Biochemist: What is the target, and where does the binder sit?

Structural biologist: It is an ApeI dehydratase-like domain-containing protein from Streptomyces. The site spans a helix, a neighboring strand and loops rich in aromatic residues and proline.

Biochemist: The target sequence is: MSVAFATPLNRTVQTLERRPDGATTRLTVGADEQVFRGHYPDFPIFPGVCLVETVHHAALANPPAEEGQPVLTAVESVRFLSPVFPDDEVTVELEWKLKAGAWKAHAALSTPRGRTAQIRLGYELREAT

The starting design, a 63-residue minibinder, is: SIEEEIDRFAKEEGFSEEERRVLVEEAKMANRHYKERGIRISAYLIFEHILQYYYFYWKRRNR

Predicted starting complex, target first:
Amino acid sequence: MSVAFATPLNRTVQTLERRPDGATTRLTVGADEQVFRGHYPDFPIFPGVCLVETVHHAALANPPAEEGQPVLTAVESVRFLSPVFPDDEVTVELEWKLKAGAWKAHAALSTPRGRTAQIRLGYELREAT
Amino acid sequence: SIEEEIDRFAKEEGFSEEERRVLVEEAKMANRHYKERGIRISAYLIFEHILQYYYFYWKRRNR
Repeated sequence: MSVAFATPLNRTVQTLERRPDGATTRLTVGADEQVFRGHYPDFPIFPGVCLVETVHHAALANPPAEEGQPVLTAVESVRFLSPVFPDDEVTVELEWKLKAGAWKAHAALSTPRGRTAQIRLGYELREAT
Repeated sequence: SIEEEIDRFAKEEGFSEEERRVLVEEAKMANRHYKERGIRISAYLIFEHILQYYYFYWKRRNR
């Protein structure tokens, strides 16, 4: 059972490339995303909380270890560099780092127009049962 | 607090009361989103979400 945002993503994050320490994923932001009705009636922008969710989905699809389930526990850094619009393809370059026994997901997000965000998330790995 | 940071930012930028209220509501919604999921986030990082709203939407549309 998934935990939903107030505005869940309608599309599935696709893994384009898996690496030992990360992944490249892609999400096409649909113009039909419900979030655009509330953000913003005359100027639709994919909000920052949804960009964080996009990274989280990439992390869940590409966990840093074979054992354990990643649980998102913290947003450690965000920087929103440019807007993401309906129908944009958002590419996430995900890199896992292990620091002081805790996993960190470092993500650089872009579209064909350029970089859109830089996000760092903190995770705990929890036993799958 | 997040509201205090928004109030200071709004004074520096010369926002109307309506503009300030919109920013506060966006900050509250973002903060609630993370709190309900047990995700820690600092007030400073919630403020970064507001800068996205302000610079990408409000300032361009109204200026």

Structural biologist: All structures and binding effects here come from computation, not measurement. Mutations are in the binder, and each trial is compared with the baseline, the best design so far.

Biochemist: What does Arg63Gln do?

Structural biologist: It ranks about the same and is not kept. Neither side chain makes lasting contact with the target from the binder's tail.

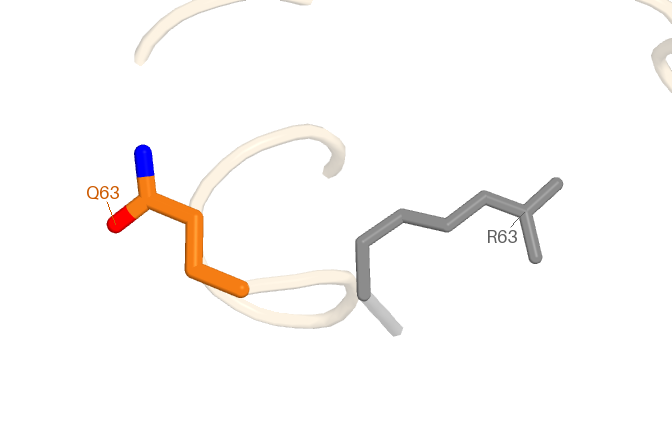
Arg63Gln, with the old binder overlaid on the new pose, the old side chain gray and the new orange; target residues, blue in close-ups, are too distant to appear. The close-ups each come from a single predicted structure, whose polar contacts are dashed; a bond that most other predictions lack is treated as absent in the text.

Biochemist: And Glu26Lys + Leu45Tyr + Phe56Ala + Arg61Met?

Structural biologist: That ranks far worse. In the baseline, Glu26 hydrogen-bonds to target His39, Leu45 lies along the target strand, Phe56 covers the target's Phe80 to Pro83, and Arg61 pairs with target Asp42. The variant cannot be placed reliably, so its contacts are unknown.

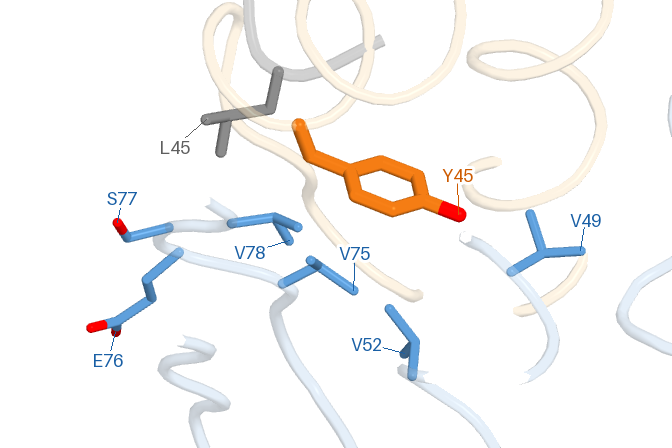
Leu45Tyr beside target Val49, Val52 and Val75 through Val78.

Biochemist: How about Arg37Glu + Arg61Val?

Structural biologist: The pair ranks worse. Binder Arg37 loses its salt bridge to target Glu53, and Arg61 its bridge to target Asp42. Glutamate near Glu53 may add repulsion, though the two mutations' effects cannot be separated.

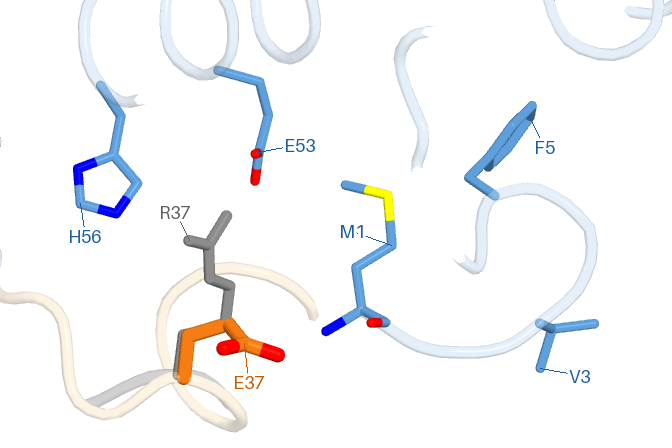
Arg37Glu with target Met1, Glu53 and His56.

Biochemist: What happens with Arg40Met + Tyr53Arg + Phe56Thr + Arg61Val?

Structural biologist: It ranks far worse, with no dependable pose. Binder Tyr53 normally rests against target Tyr40. Removing that ring along with Phe56 and the Arg61 charge probably strips much of the third helix's hold on the target loops.

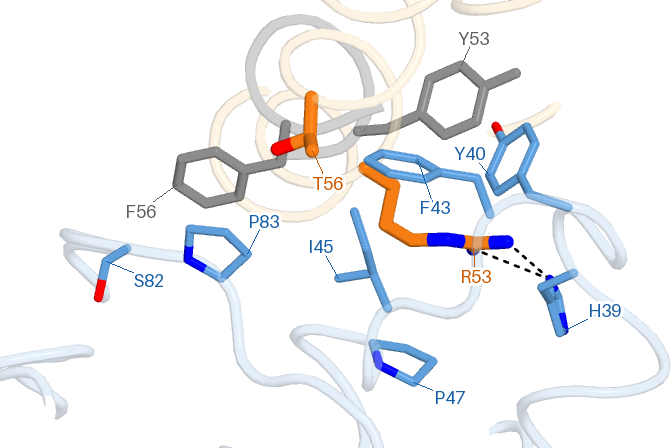
Tyr53Arg + Phe56Thr among target Tyr40, Phe43, Ile45 and Pro83.

Biochemist: And Ala30Val?

Structural biologist: This ranks better and becomes the baseline. Alanine in the binder's second helix only grazes target Val49, whereas valine nestles against both Val49 and Phe5, plausibly filling a hydrophobic gap. Binder Met29 also reaches target Phe5, and Glu26 gains a hydrogen bond to target Tyr40.

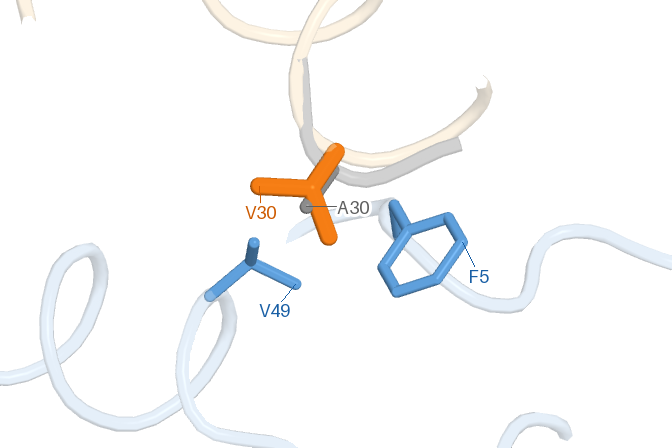
Ala30Val with target Phe5 and Val49.

Biochemist: What about Glu26Lys + His33Tyr + Arg37Asn + Arg40Leu?

Structural biologist: The set ranks far worse, and its placement is uncertain. It alters residues facing much of the site: Glu26 at target His39 and Tyr40, His33 at target Phe5 and Val49, Arg37 at target Glu53, and Arg40 along the strand. No single mutation can be blamed.

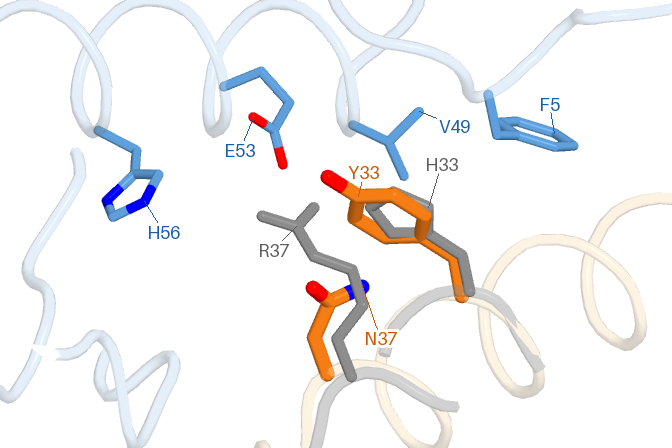
His33Tyr + Arg37Asn, overlaid on the earlier pose, near target Phe5, Val49 and Glu53.

Biochemist: How does Tyr44Glu + Arg63Gln fare?

Structural biologist: It ranks better, and both mutations carry forward. Since Arg63Gln alone makes little difference in the starting design, Tyr44Glu in the third helix is the likelier cause. Neither position steadily touches the target, so contacts do not explain the gain.

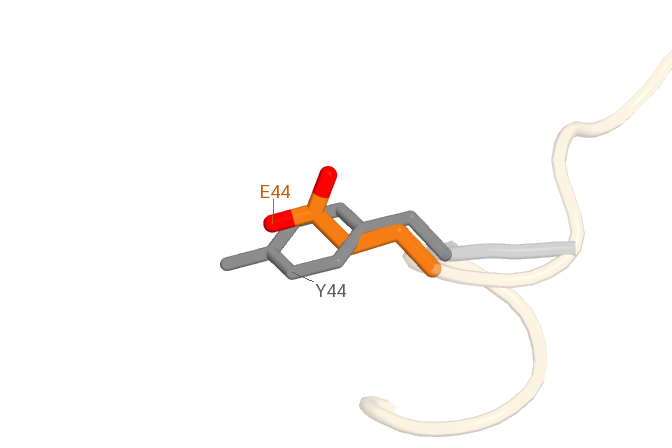
Tyr44Glu, with no target residue near enough to draw.

Biochemist: And Arg40Tyr + Ile41Val + Tyr53Phe + Tyr57Ile?

Structural biologist: That ranks far worse, and the binder shifts. Its residue 40 loses the backbone hydrogen bonds to target Thr73 and Val75, although Val41 still meets Val75. Binder Phe53 leaves target His39, Tyr40 and Ile45, while Ile57 no longer reaches target Phe43.

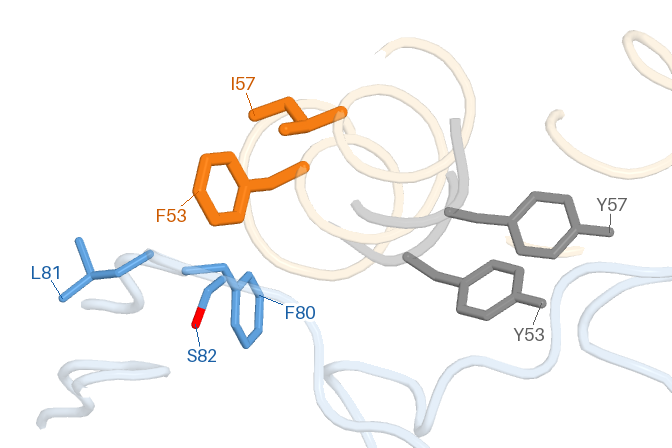
Tyr53Phe + Tyr57Ile, with the old binder overlaid on the new pose, near target Phe80, Leu81 and Ser82.

Biochemist: What comes of Glu26Gly + Glu48Phe + His49Arg + Phe56Asp?

Structural biologist: A far worse ranking, without a trustworthy pose. Binder His49 normally sits against target Gly48, Val49, Val78 and Phe80, with binder Glu48 also on Val78. Charges at binder positions 49 and 56 probably suit their largely nonpolar surroundings poorly.

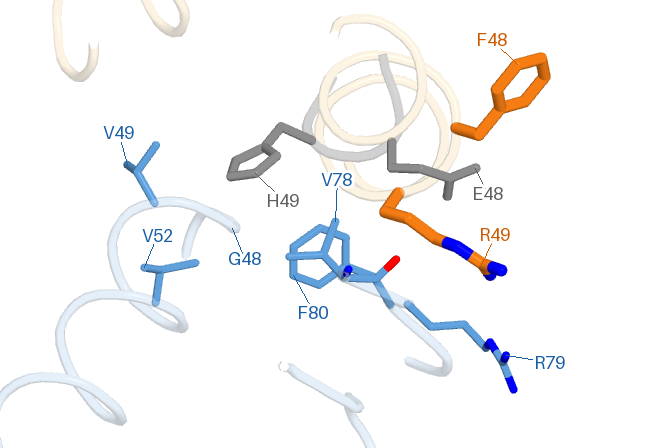
His49Arg + Glu48Phe, overlaid on the earlier pose, near target Val49, Val78 and Phe80.

Biochemist: And Arg60Pro?

Structural biologist: The ranking hardly moves, so the baseline stays. Proline gives up arginine's hydrogen bond to the backbone of target Asp42 and its contact with target Phe43. These interactions, late in the third helix, appear dispensable.

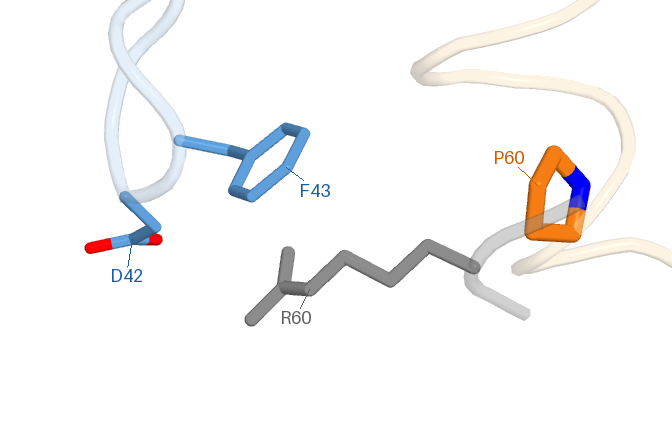
Arg60Pro with target Asp42 and Phe43.

Biochemist: What does Ile41His do?

Structural biologist: It ranks worse. Isoleucine in the binder's loop fits against target Val75, which histidine only brushes, and binder His49 loses contact with target Val49. A branched hydrocarbon likely matches that valine better than a polar ring does.

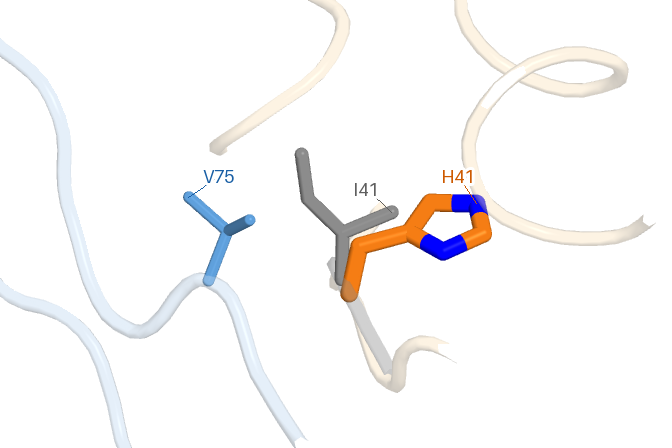
Ile41His beside target Val75.

Biochemist: How about Gly38Asn?

Structural biologist: It ranks roughly level and is not kept. This loop position stays peripheral: glycine skims target Thr73, and asparagine skims both Leu72 and Thr73.

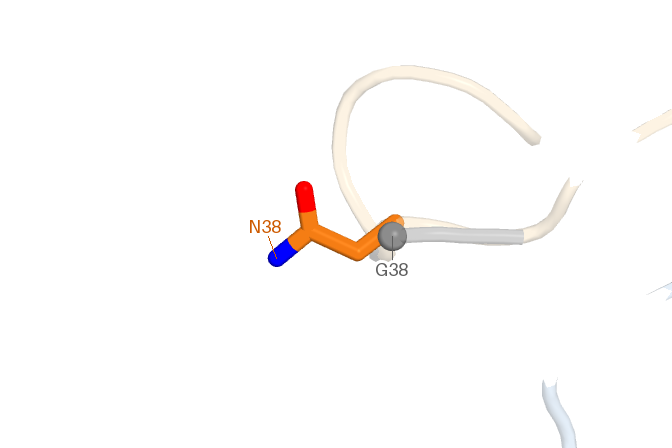
Gly38Asn, with no target residue within drawing distance.

Biochemist: And Glu26Trp + Ile39His?

Structural biologist: Together they rank far worse, and the binder adopts a different pose. Its residue 26 trades a hydrogen bond to target Tyr40 for contact with target Ile45, Ser82 and Pro83. Binder His39 loses isoleucine's seat on target Leu72 through Ala74. The tryptophan's new contacts evidently do not compensate.

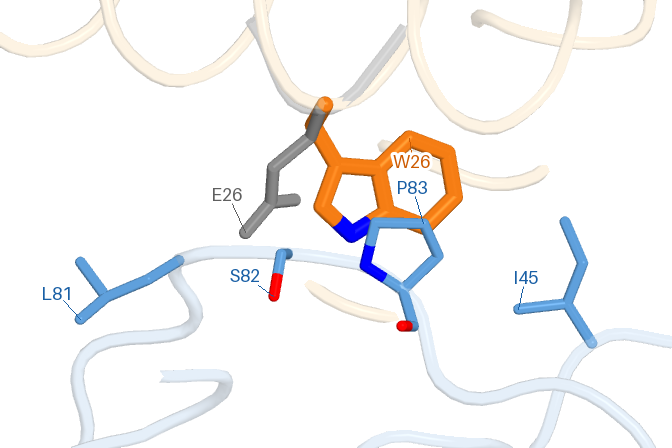
Glu26Trp, with the old binder overlaid on the new pose, near target Ile45, Ser82 and Pro83.

Biochemist: What about Arg40Lys + Ile50Ala + Gln52His + Arg60Pro?

Structural biologist: This ranks far better, and all four join the baseline. Lys40 preserves the backbone bonds to target Thr73 and Val75. His52 gives up glutamine's hydrogen bonds to the backbone of target Phe46 and Gly48, and lies against target Pro47 as well as Phe80. Ala50 and Pro60 make no lasting target contact, while binder Glu26 and Met29 now engage target His39. Ring packing by His52 may help, but only Arg60Pro has a trial of its own, where it is neutral.

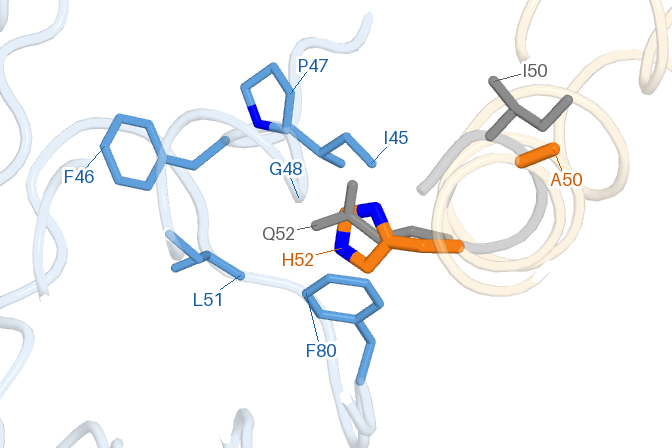
Gln52His + Ile50Ala with target Phe46, Pro47, Gly48 and Phe80.

Biochemist: And Ile39Leu + Lys40Met + His49Tyr + Tyr57Ile?

Structural biologist: That combination ranks far worse. Tyr49 adds contact with target Val52 and Leu39 stays on the strand, but Met40 loses the backbone pairing. Ile57 keeps target Ile45 while losing Tyr40 and Phe43. Backbone bonds need no particular side chain, so their loss suggests the binder's loop sits differently.

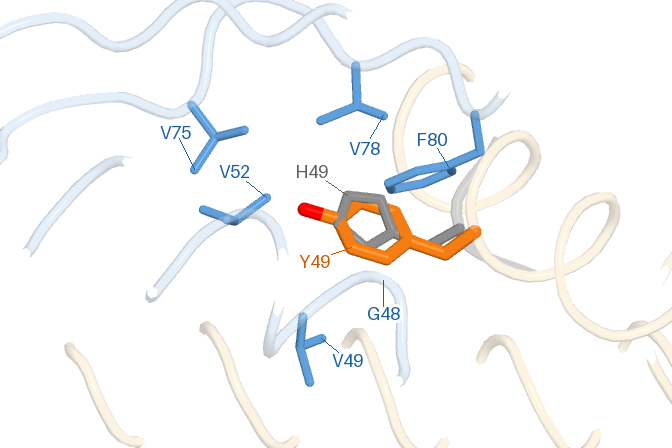
His49Tyr among target Val49, Val52, Val78 and Phe80.

Biochemist: How does Leu45Phe + Phe56Tyr fare?

Structural biologist: It ranks worse. Phe45 reaches target Val52 but leaves Glu76 and Ser77, while Tyr56 gains target Ile45 but leaves Leu81 and Ser82. Binder Glu48 and His49 also lose target Val78, so the added bulk may disturb the helix's fit.

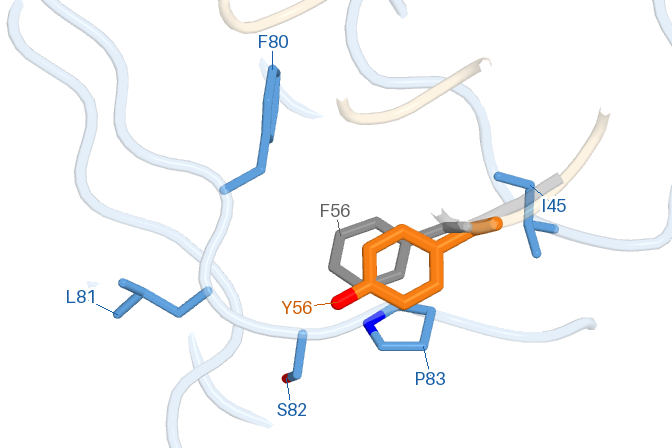
Phe56Tyr with target Ile45 and Phe80 through Pro83.

Biochemist: What happens with Glu26Leu + Ala27Gly + His49Phe + Phe56Tyr?

Structural biologist: The variant ranks worse, in a shifted pose. Phe49 adds target Val52 and Val75, but Leu26 swaps the hydrogen bond to target His39 for contact with Phe46, and Tyr56 loses target Leu81. Binder Arg37's salt bridge also goes. Gly27 has no target partner, though it might loosen the second helix.

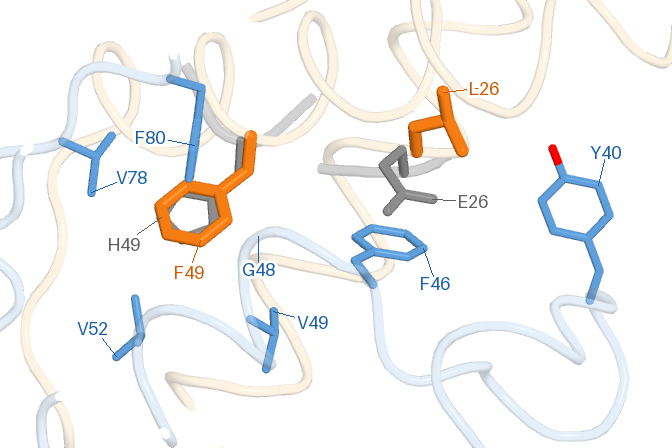
His49Phe + Glu26Leu with target Phe46, Val49, Val52 and Phe80.

Biochemist: And Met29Phe + Gly38Tyr + His49Phe + Tyr57Ser?

Structural biologist: It ranks about even, leaving the baseline unchanged. Phe49 again extends across the target's valines, Phe29 exchanges target Phe5 for Val49, and Tyr38 stays peripheral. Ser57 loses target Tyr40 but hydrogen-bonds to the backbone of target Phe43. Binder Arg37's salt bridge is lost, so gains and losses may cancel.

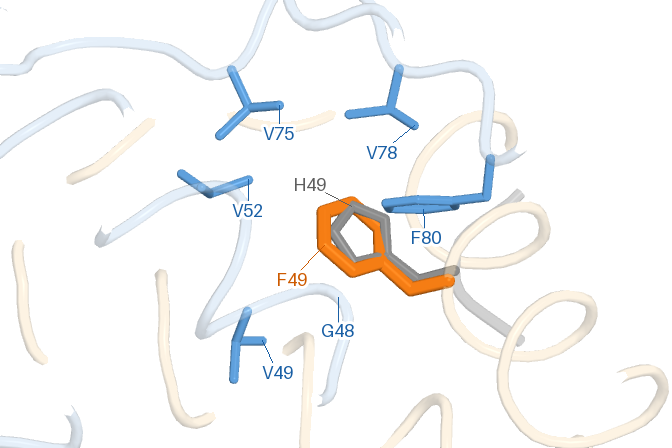
His49Phe among target Val49, Val52, Val75, Val78 and Phe80.

Biochemist: Which design ranks best overall?

Structural biologist: The one carrying Ala30Val + Arg40Lys + Tyr44Glu + Ile50Ala + Gln52His + Arg60Pro + Arg63Gln. It ranks far better than the start, and its interface is predicted with confidence.

Its sequence is: SIEEEIDRFAKEEGFSEEERRVLVEEAKMVNRHYKERGIKISAELIFEHALHYYYFYWKPRNQ

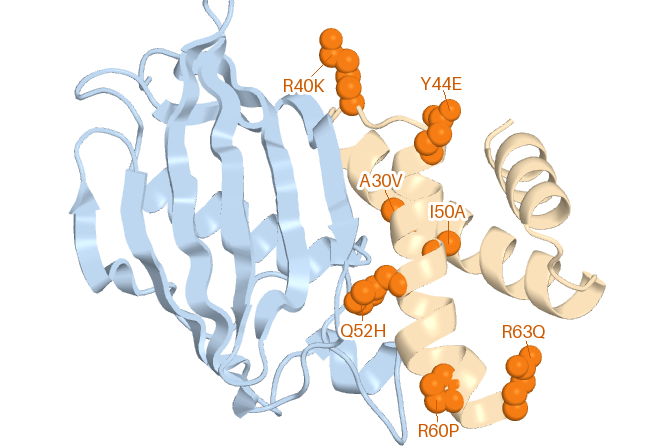
The final complex, with the target pale blue, the binder pale orange and side chains that differ from the start as orange spheres.

Biochemist: So what does this target want from a binder?

Structural biologist: The predictions favor a binder loop whose backbone pairs with target Thr73 and Val75, with lysine or arginine at position 40 flanked by isoleucines. Single mutations support branched hydrophobic residues at two binder positions: Ile41 against target Val75, and Val30 against target Phe5 and Val49.

The other preferences rest on combined mutations and are less certain. In the binder's third helix, the predictions favor Leu45 along the strand, histidine or perhaps phenylalanine at 49, and the rings of His52, Tyr53, Phe56 and Tyr57 against the target loops. Around these, binder Glu26 hydrogen-bonds to target His39, while Arg37 and Arg61 pair with target Glu53 and Asp42.

They disfavor histidine at binder position 41, losing both salt bridges, enlarging 45 and 56 together, and combinations that replace Glu26 or put charges at 49, 53 or 56. Extra contact at one spot does not appear to repay losing the backbone pairing with the target strand.